# Editing a minibinder against a DUF7832 domain-containing protein

The starting design was a 64-residue helical minibinder, modeled with its first helix lying across a DUF7832 domain-containing protein from Sanguibacter. Everything said here about structures and binding comes from computation, not measurement.

Target sequence: MKFDDATWHSEGTFPADLPPEAGATHIGIFLTWLIRSQHLTDQLFATAEDDIFAVQAGTMSGAEFLLTWFDGQLTDTPLSRTGADFTMAYYEGAGGDVTFIADYADAFSDDPDIDTLYRVPDTQESYEKVAAVISYRFEQWQHAGRPPFLS

Starting design: RSAEQILFQRVFKRVAPHAKISHIEALAEFLRELINEKGISSEEDAIELGFEYLEELEEEEAAQ

Here is the predicted structure of the unmutated complex.
Amino acid sequence: MKFDDATWHSEGTFPADLPPEAGATHIGIFLTWLIRSQHLTDQLFATAEDDIFAVQAGTMSGAEFLLTWFDGQLTDTPLSRTGADFTMAYYEGAGGDVTFIADYADAFSDDPDIDTLYRVPDTQESYEKVAAVISYRFEQWQHAGRPPFLS
Amino acid sequence: RSAEQILFQRVFKRVAPHAKISHIEALAEFLRELINEKGISSEEDAIELGFEYLEELEEEEAAQ
Repeated sequence: MKFDDATWHSEGTFPADLPPEAGATHIGIFLTWLIRSQHLTDQLFATAEDDIFAVQAGTMSGAEFLLTWFDGQLTDTPLSRTGADFTMAYYEGAGGDVTFIADYADAFSDDPDIDTLYRVPDTQESYEKVAAVISYRFEQWQHAGRPPFLS
Repeated sequence: RSAEQILFQRVFKRVAPHAKISHIEALAEFLRELINEKGISSEEDAIELGFEYLEELEEEEAAQ
């Protein structure tokens, strides 16, 4: 299952003043949460150990990791069973009312400098704001019995 | 979960990131009407119509 692709953003309608890597920021922020919450396979950890540690330490962004290791694509292949099930329920969110893209947009709706999602800076501050929401939704999802989507 | 809600969320995931944040609620309402009331069932067609709607919103805003 492919949930998202950086080229879907940068090769479509995209702000002319932004670098194409800005299309990967929201994907990379979600991936950072998956990495730091230990939702990757043991096989990926064995293969990309140094860069996983760099993401955990904050010296490499999740967008950089996504572009380096996943060719800009967020898929279920490198995710643990729990990580894949949550990403399906919340990132894909098909059939539900609560999705990652909607929460991401809402998290920055009060910032006058961020008029599109692609202008969210790829920073630890942006991560912390979004990660709080992802963690809240993960707990909601677990409490609800890990449904196939959130309502 | 309905096939319409599945289609809505797939299309919304693809189109919404390209929208101005202030337009995202209007986009959601447009897509729900397109899928639930007008009966569009093609993901590709709904994506294309979604992008066309975003262009209309920006044109209206620029004309103000």

The binder's R1, Q5, I6 and Q9 lay along the target's glycine-rich loop, G93 to T99. Further along the helix, the binder's R10 and K13 paired with target E92, and its R14, P17 and H18 met a largely aromatic surface including target W8, H9 and Y118. Early in the second helix, binder I21 sat among target F108, I114 and L117. This design was the current lead at the outset.

## Trial 1: Q5→D, R14→E, I21→L

Binder Q5 had hydrogen-bonded to the backbone of target G96, R14 had rested on target W8, and I21 had nestled by target F108, I114 and L117. Modeling suggested that the binder lost much of its affinity with these edits. It could not be placed reliably. Aspartate lacks glutamine's hydrogen-bond donor, and glutamate is a poorer partner than arginine for an aromatic face, so either may have contributed.

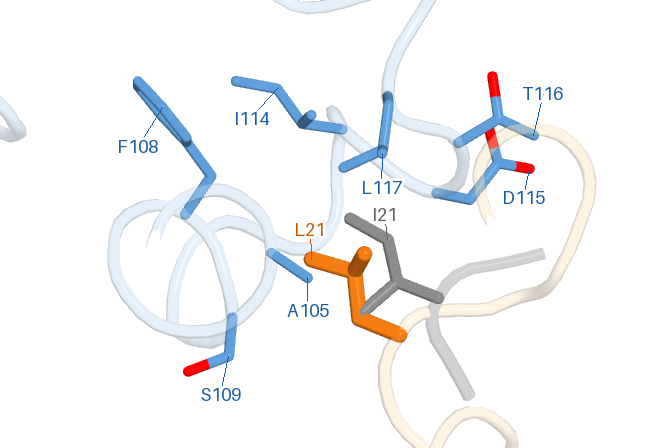
I21→L near target F108, I114 and L117, with the old side chain gray, the new one orange and target residues blue. Only one of the repeated predictions is pictured each time, with dashes for its possible hydrogen bonds; the text counts only contacts that most of the models share.

## Trial 2: K13→L, A16→G, H18→W

Binder K13 had bonded to target E92 and the F3 backbone, A16 had grazed target I101, and H18 had hydrogen-bonded to target Y118 and the T13 backbone. This variant's predicted binding was far weaker than the current lead's, with no dependable pose. Leucine cannot make lysine's polar bonds, glycine loosens helices, and tryptophan may have been too large.

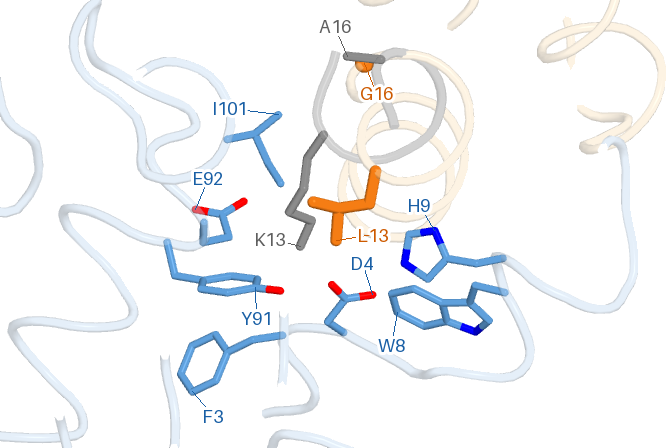
K13→L and A16→G with target F3, Y91, E92 and I101.

## Trial 3: F12→N, K20→E

Binder F12 had leaned on target A102, while K20 had brushed target D115 and T116. The prediction placed the pair far below the current lead and left the binding position uncertain. Asparagine is a poor helix former, and the new glutamate may have been repelled by target D115.

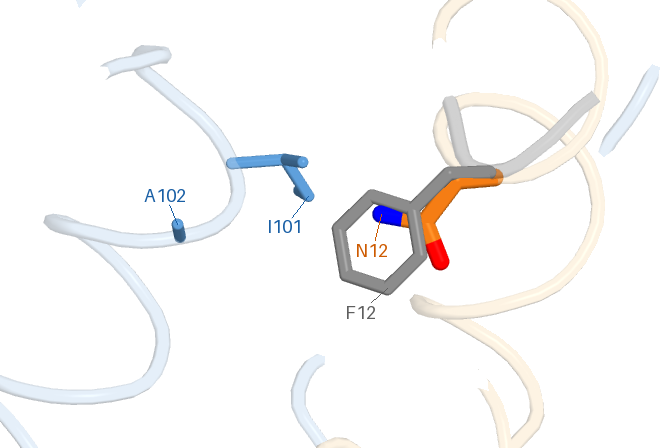
F12→N beside target I101 and A102.

## Trial 4: R1→Q, I21→P

Binder R1 had lain against target G95 and F149, and I21 had made a backbone hydrogen bond with target D115 alongside its nonpolar contacts. Modeling suggested that these edits cost the binder affinity.

Binder Q1 moved to target A94. P21 kept target F108, S109, I114 and L117 but lost D115 and T116, consistent with proline having no backbone NH to donate. Elsewhere, binder F12 and A16 settled against target I101, and P17 gained a backbone bond to target T116. However, the binder's Q5 bond to target G96, Q9 contact with T99 and R10 salt bridge to E92 disappeared, suggesting that the helix had shifted.

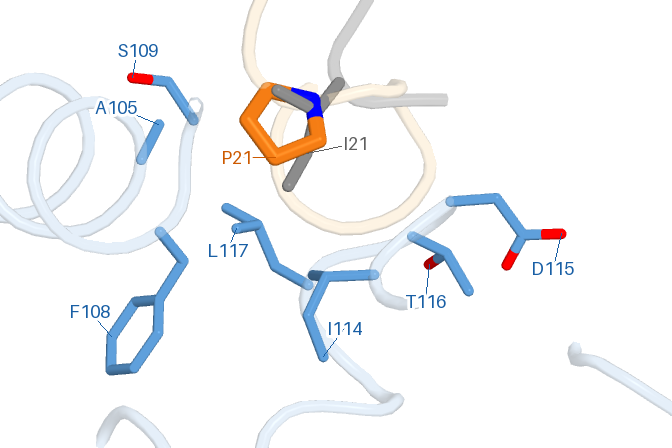
I21→P among target F108, I114, D115 and L117.

## Trial 5: Q5→F, P17→I

Binder Q5 had met target G95 and G96, and P17 had fitted among target H9, I101, L117 and Y118. The variant's computed binding was much weaker than the current lead's, and its placement was unresolved. Phenylalanine offers no side-chain hydrogen bond, while branched isoleucine may not have suited the space around proline's compact ring.

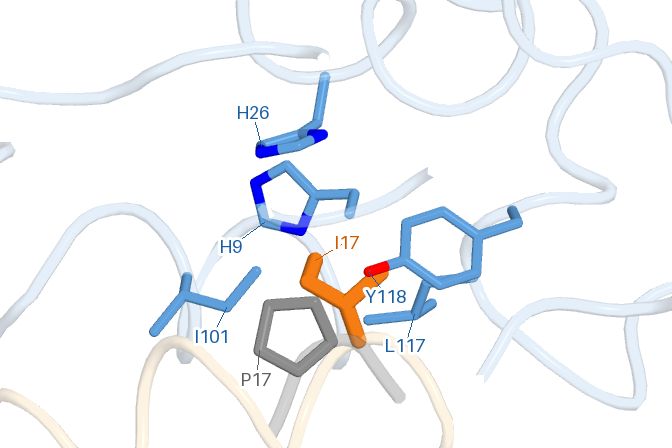
P17→I near target H9, I101, L117 and Y118.

## Trial 6: I6→H, Q9→H

Binder I6 had touched target A94, and Q9 had spanned target G93, A94 and T99 while bonding to the G96 backbone. The double edit was predicted to fall far below the current lead, without a trustworthy pose. Rigid imidazole rings may have followed this loop less well than an aliphatic group and a flexible amide.

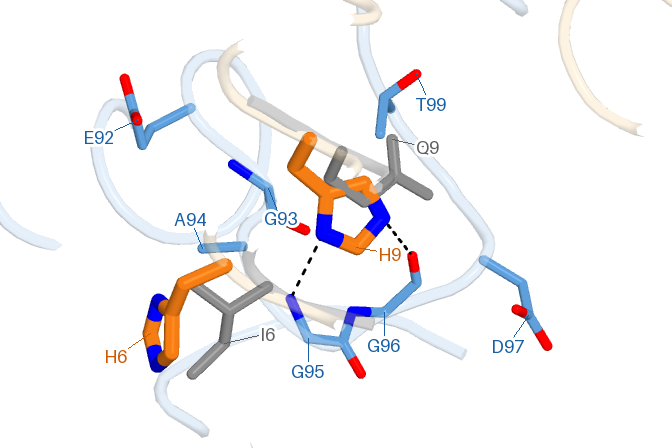
Q9→H and I6→H along target G93, A94, G96 and T99.

## Trial 7: K13→H, I21→R

Binder K13 had reached target F3, Y91 and E92, and I21 had occupied the patch around target F108 and L117. Modeling suggested a large loss of affinity and gave no reliable arrangement. Histidine is shorter than lysine and mostly neutral, and arginine would have brought charge onto a largely nonpolar surface.

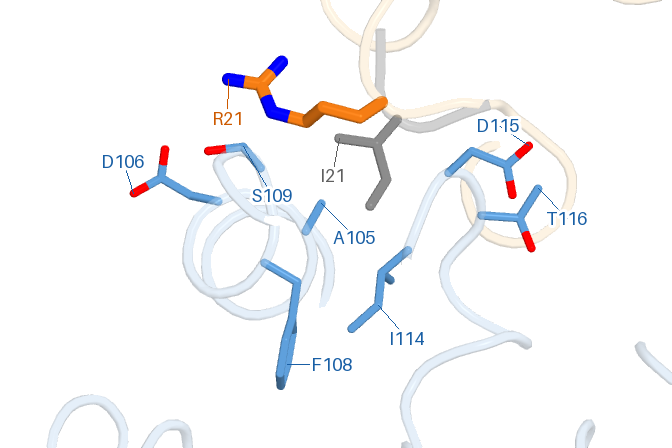
I21→R, overlaid on the earlier design's pose, with target F108, S109, I114 and D115.

## Trial 8: Q5→Y, I6→W, H18→S

Binder Q5 and I6 had lined target A94 to G96, while H18 had engaged target H9, T13 and Y118. Predicted binding for this variant was far weaker than for the current lead. No clear pose emerged. The large aromatics may have crowded the loop, and serine was probably too short to replace histidine's bonds.

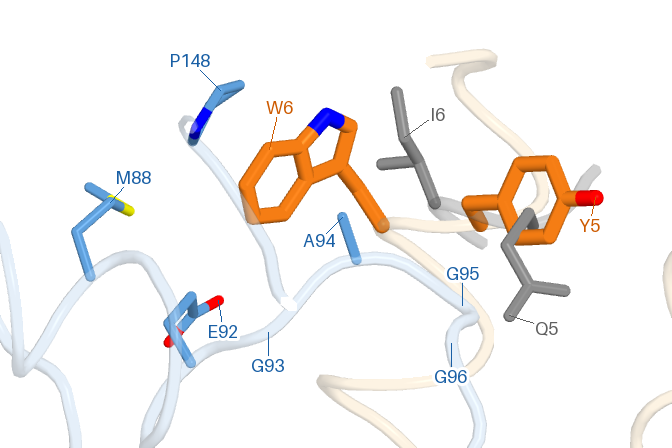
Q5→Y and I6→W beside target A94, G95 and G96.

## Trial 9: P17→F, I21→Q, I24→T

Binder P17 and I21 had both touched target L117, and I24 had skimmed target A105. The calculations put these edits well below the current lead and could not locate the binder with confidence. Added bulk at 17 and added polarity at 21 could each have disrupted the nonpolar fit.

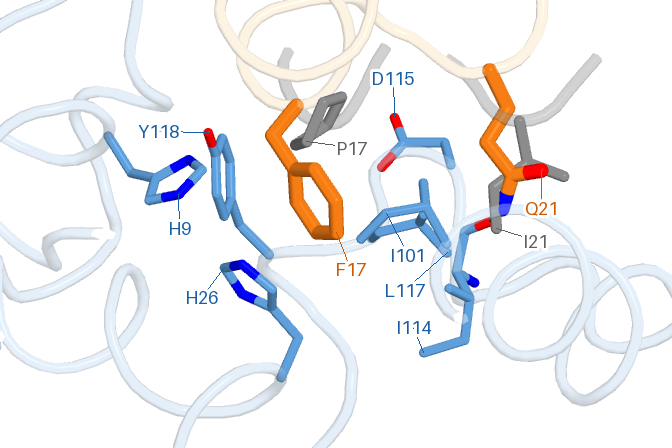
P17→F and I21→Q with target H9, I101, I114, L117 and Y118.

## Trial 10: Q9→N, R10→N, K13→E

Binder Q9 had bonded to the target G96 backbone, and R10 and K13 had formed salt bridges with target E92. Modeling suggested that affinity fell sharply, leaving no settled pose. Removing both positive partners of target E92 and putting an acid beside it was a plausible cause, though the shorter amide at 9 may also have mattered.

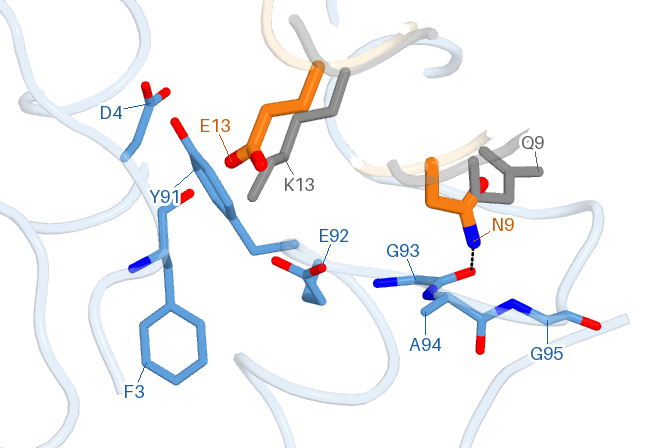
Q9→N and K13→E near target F3, Y91, E92 and G93.

## Trial 11: R1→M, I24→V

Binder R1 had rested on target G95 and F149, and I24 had only just reached target A105. This variant was predicted to bind far more weakly than the current lead. Yet binder M1 kept both of arginine's contacts, and V24 gave up only a marginal one. The contacts did not explain so large a drop.

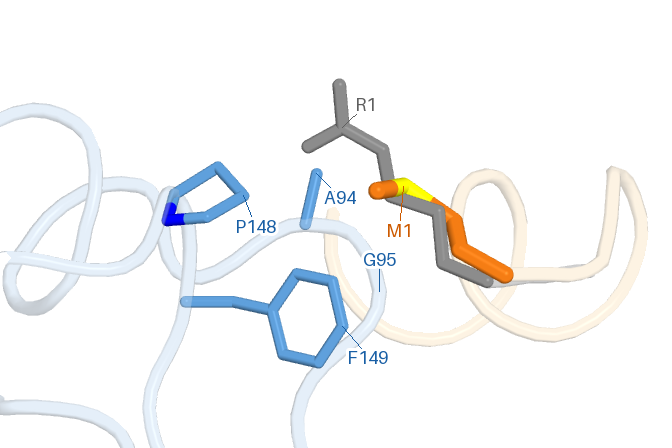
R1→M beside target G95 and F149.

## Trial 12: Q5→Y, R14→W, P17→L

Binder Q5 had bonded to target G96, R14 had covered target W8, and P17 had tucked against target I101, L117 and Y118. The prediction ranked the combination far beneath the current lead, with its position in doubt. Every edit added bulk, which may have kept the helix from seating.

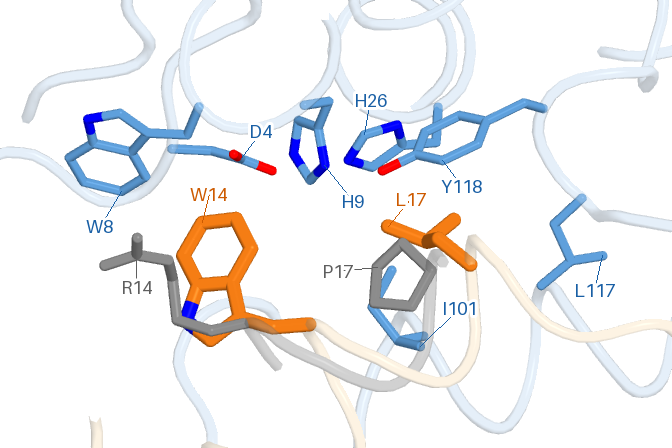
P17→L and R14→W with target W8, H9, I101 and Y118.

## Trial 13: Q5→S, H18→E, A19→E

Binder Q5 had reached the target G96 backbone, H18 had bonded to target T13 and Y118, and A19 had lightly touched target D115 and T116. Modeling suggested a steep loss of affinity and supported no particular pose. Serine may have fallen short of the loop, while the glutamates removed histidine's ring and added negative charge near target D115.

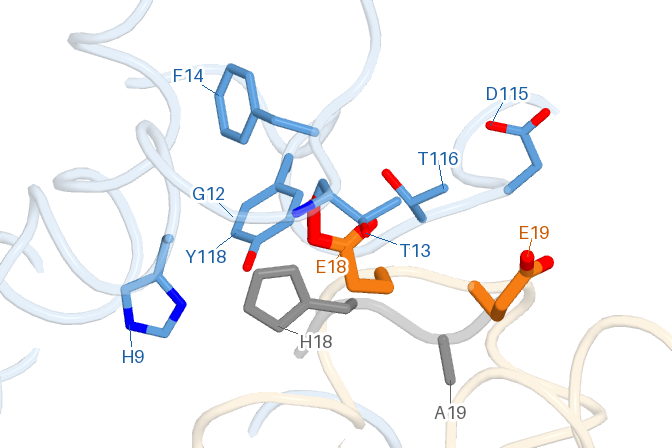
H18→E and A19→E near target H9, T13, D115 and Y118.

## Trial 14: R1→S, Q5→E, I24→L

Binder R1 had contacted target G95 and F149, Q5 had bonded to target G96, and I24 had grazed target A105. This variant's modeled binding was weaker than the current lead's.

Binder S1 had no lasting contact, E5 stayed on target G95 without the G96 bond, and L24 still grazed target A105. Binder Q9 also lost target G93. A looser hold on the loop was the likely cause. Glutamate matches glutamine in size, so the missing bond suggested a need for the amide's donor group.

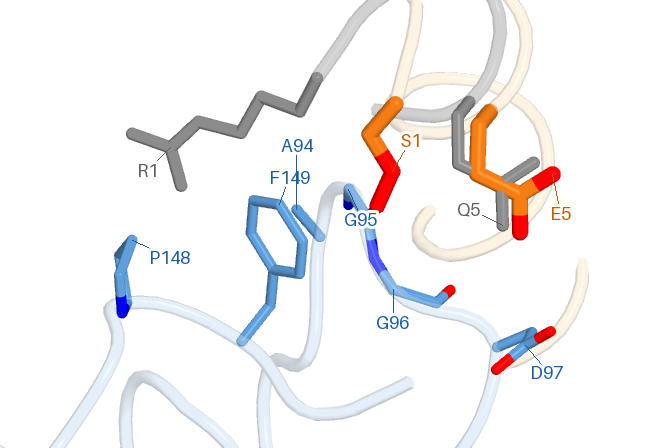
R1→S and Q5→E beside target G95, G96, D97 and F149.

## Trial 15: Q5→E, K13→E, R14→A

Binder Q5 had bonded to target G96, K13 had paired with target E92, and R14 had lain on target W8. The computed result fell far below the current lead, with no credible pose. The charge reversal beside target E92 was again suspect, but the edits also removed the amide at 5 and most of the side chain at 14.

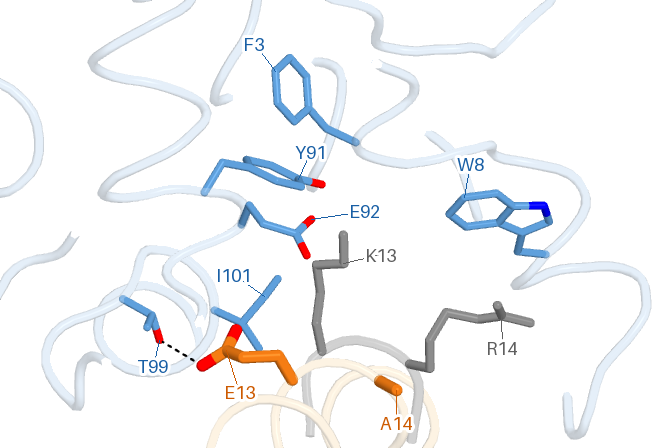
K13→E and R14→A with target F3, W8, Y91 and E92.

## Trial 16: I6→V, E29→D

Binder I6 had sat against target A94, while E29, in the second helix, had no persistent target contact. Modeling suggested that the binder gained affinity, and the variant became the current lead.

Binder V6 still touched target A94, and D29 stayed off the interface. A smaller aliphatic group may have suited the loop, in keeping with the poor results for variants carrying histidine or tryptophan there. The contacts did not explain the gain, however, and neither edit was tested alone.

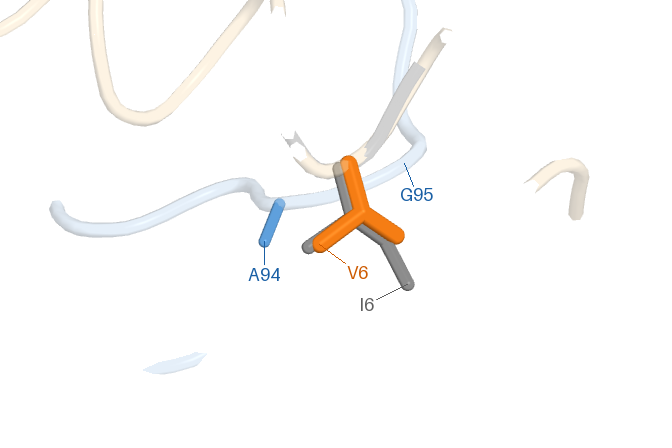
I6→V beside target A94 and G95.

## Trial 17: F12→K, F51→N, L54→V

In the current lead, binder F12 only brushed target I101 and A102, and F51 and L54 in the third helix made no regular target contact. This variant's predicted binding was stronger, so it became the current lead, carrying V6 and D29 forward.

Binder K12 grazed target A102, while N51 and V54 remained away from the target. No new contact accounted for the improvement, and no single edit could be credited. The aromatic ring at 12 appeared dispensable here, which suggested that its loss alone did not explain trial 3.

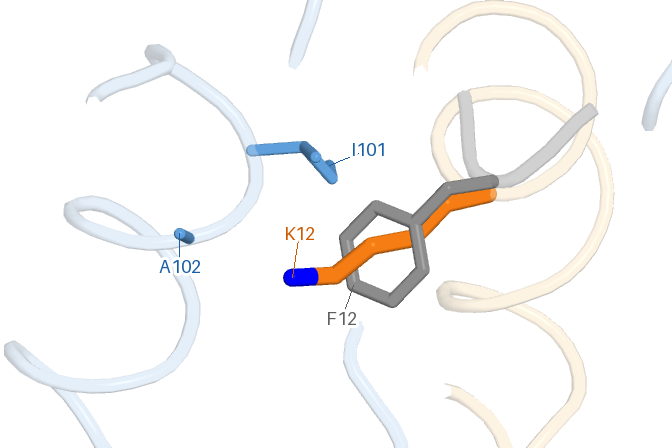
F12→K near target I101 and A102.

## Trial 18: R1→N, I21→L

Binder R1 had met target G95 and F149, and I21 had lain against target F108, S109, I114 and L117. The prediction placed these edits far below the current lead.

Binder N1 made no stable contact. L21 kept target I114, L117 and the backbone bond to D115, but lost F108 and S109. Leucine branches further from the backbone than isoleucine and may have filled the site less well, though the loss at position 1 could also have contributed.

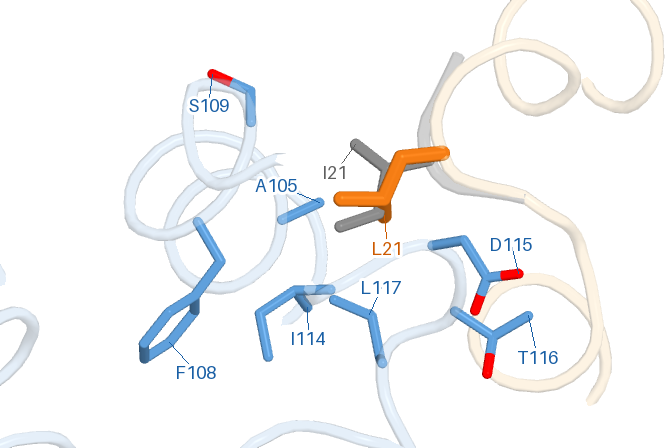
I21→L among target F108, S109, I114, D115 and L117.

## The final design

The best design came from trial 17 and combined I6→V, E29→D, F12→K, F51→N and L54→V. It was predicted to bind far better than the start, with a confidently modeled interface. The main contacts largely persisted, and binder Q5 also hydrogen-bonded to target D97.

Final sequence: RSAEQVLFQRVKKRVAPHAKISHIEALADFLRELINEKGISSEEDAIELGNEYVEELEEEEAAQ

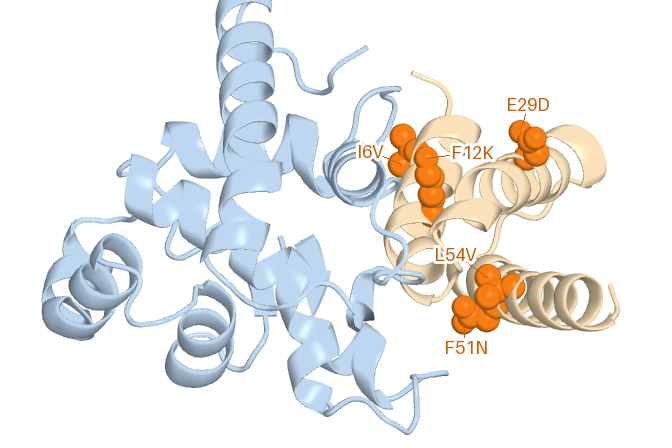
The whole final complex, with the target pale blue, the binder pale orange and side chains that differ from the start as orange spheres.

## What the target wants from a binder

Because every trial combined edits, preferences at single positions remain inferences. Along the target's glycine-rich loop, the predictions favored a binder with arginine at 1 against G95 and F149, glutamines at 5 and 9 bonding to the G96 backbone, and a small aliphatic residue at 6 against A94. Mid-helix, they favored long, positive side chains: binder R10 and K13 for target E92, and R14 for target W8. Beyond these, they favored compact proline at 17 against target I101, L117 and Y118, histidine at 18 for target T13 and Y118, and isoleucine at 21 among target F108, I114 and L117, with its backbone free to bond to D115.

The predictions disfavored variants with acids near target E92 or D115, rings at binder positions 5, 6 or 9, extra bulk at 17, or any tested replacement at 1, 18 or 21. The designs predicted to improve kept those anchoring residues, trimmed position 6, and otherwise changed only the rim of the interface or positions away from it.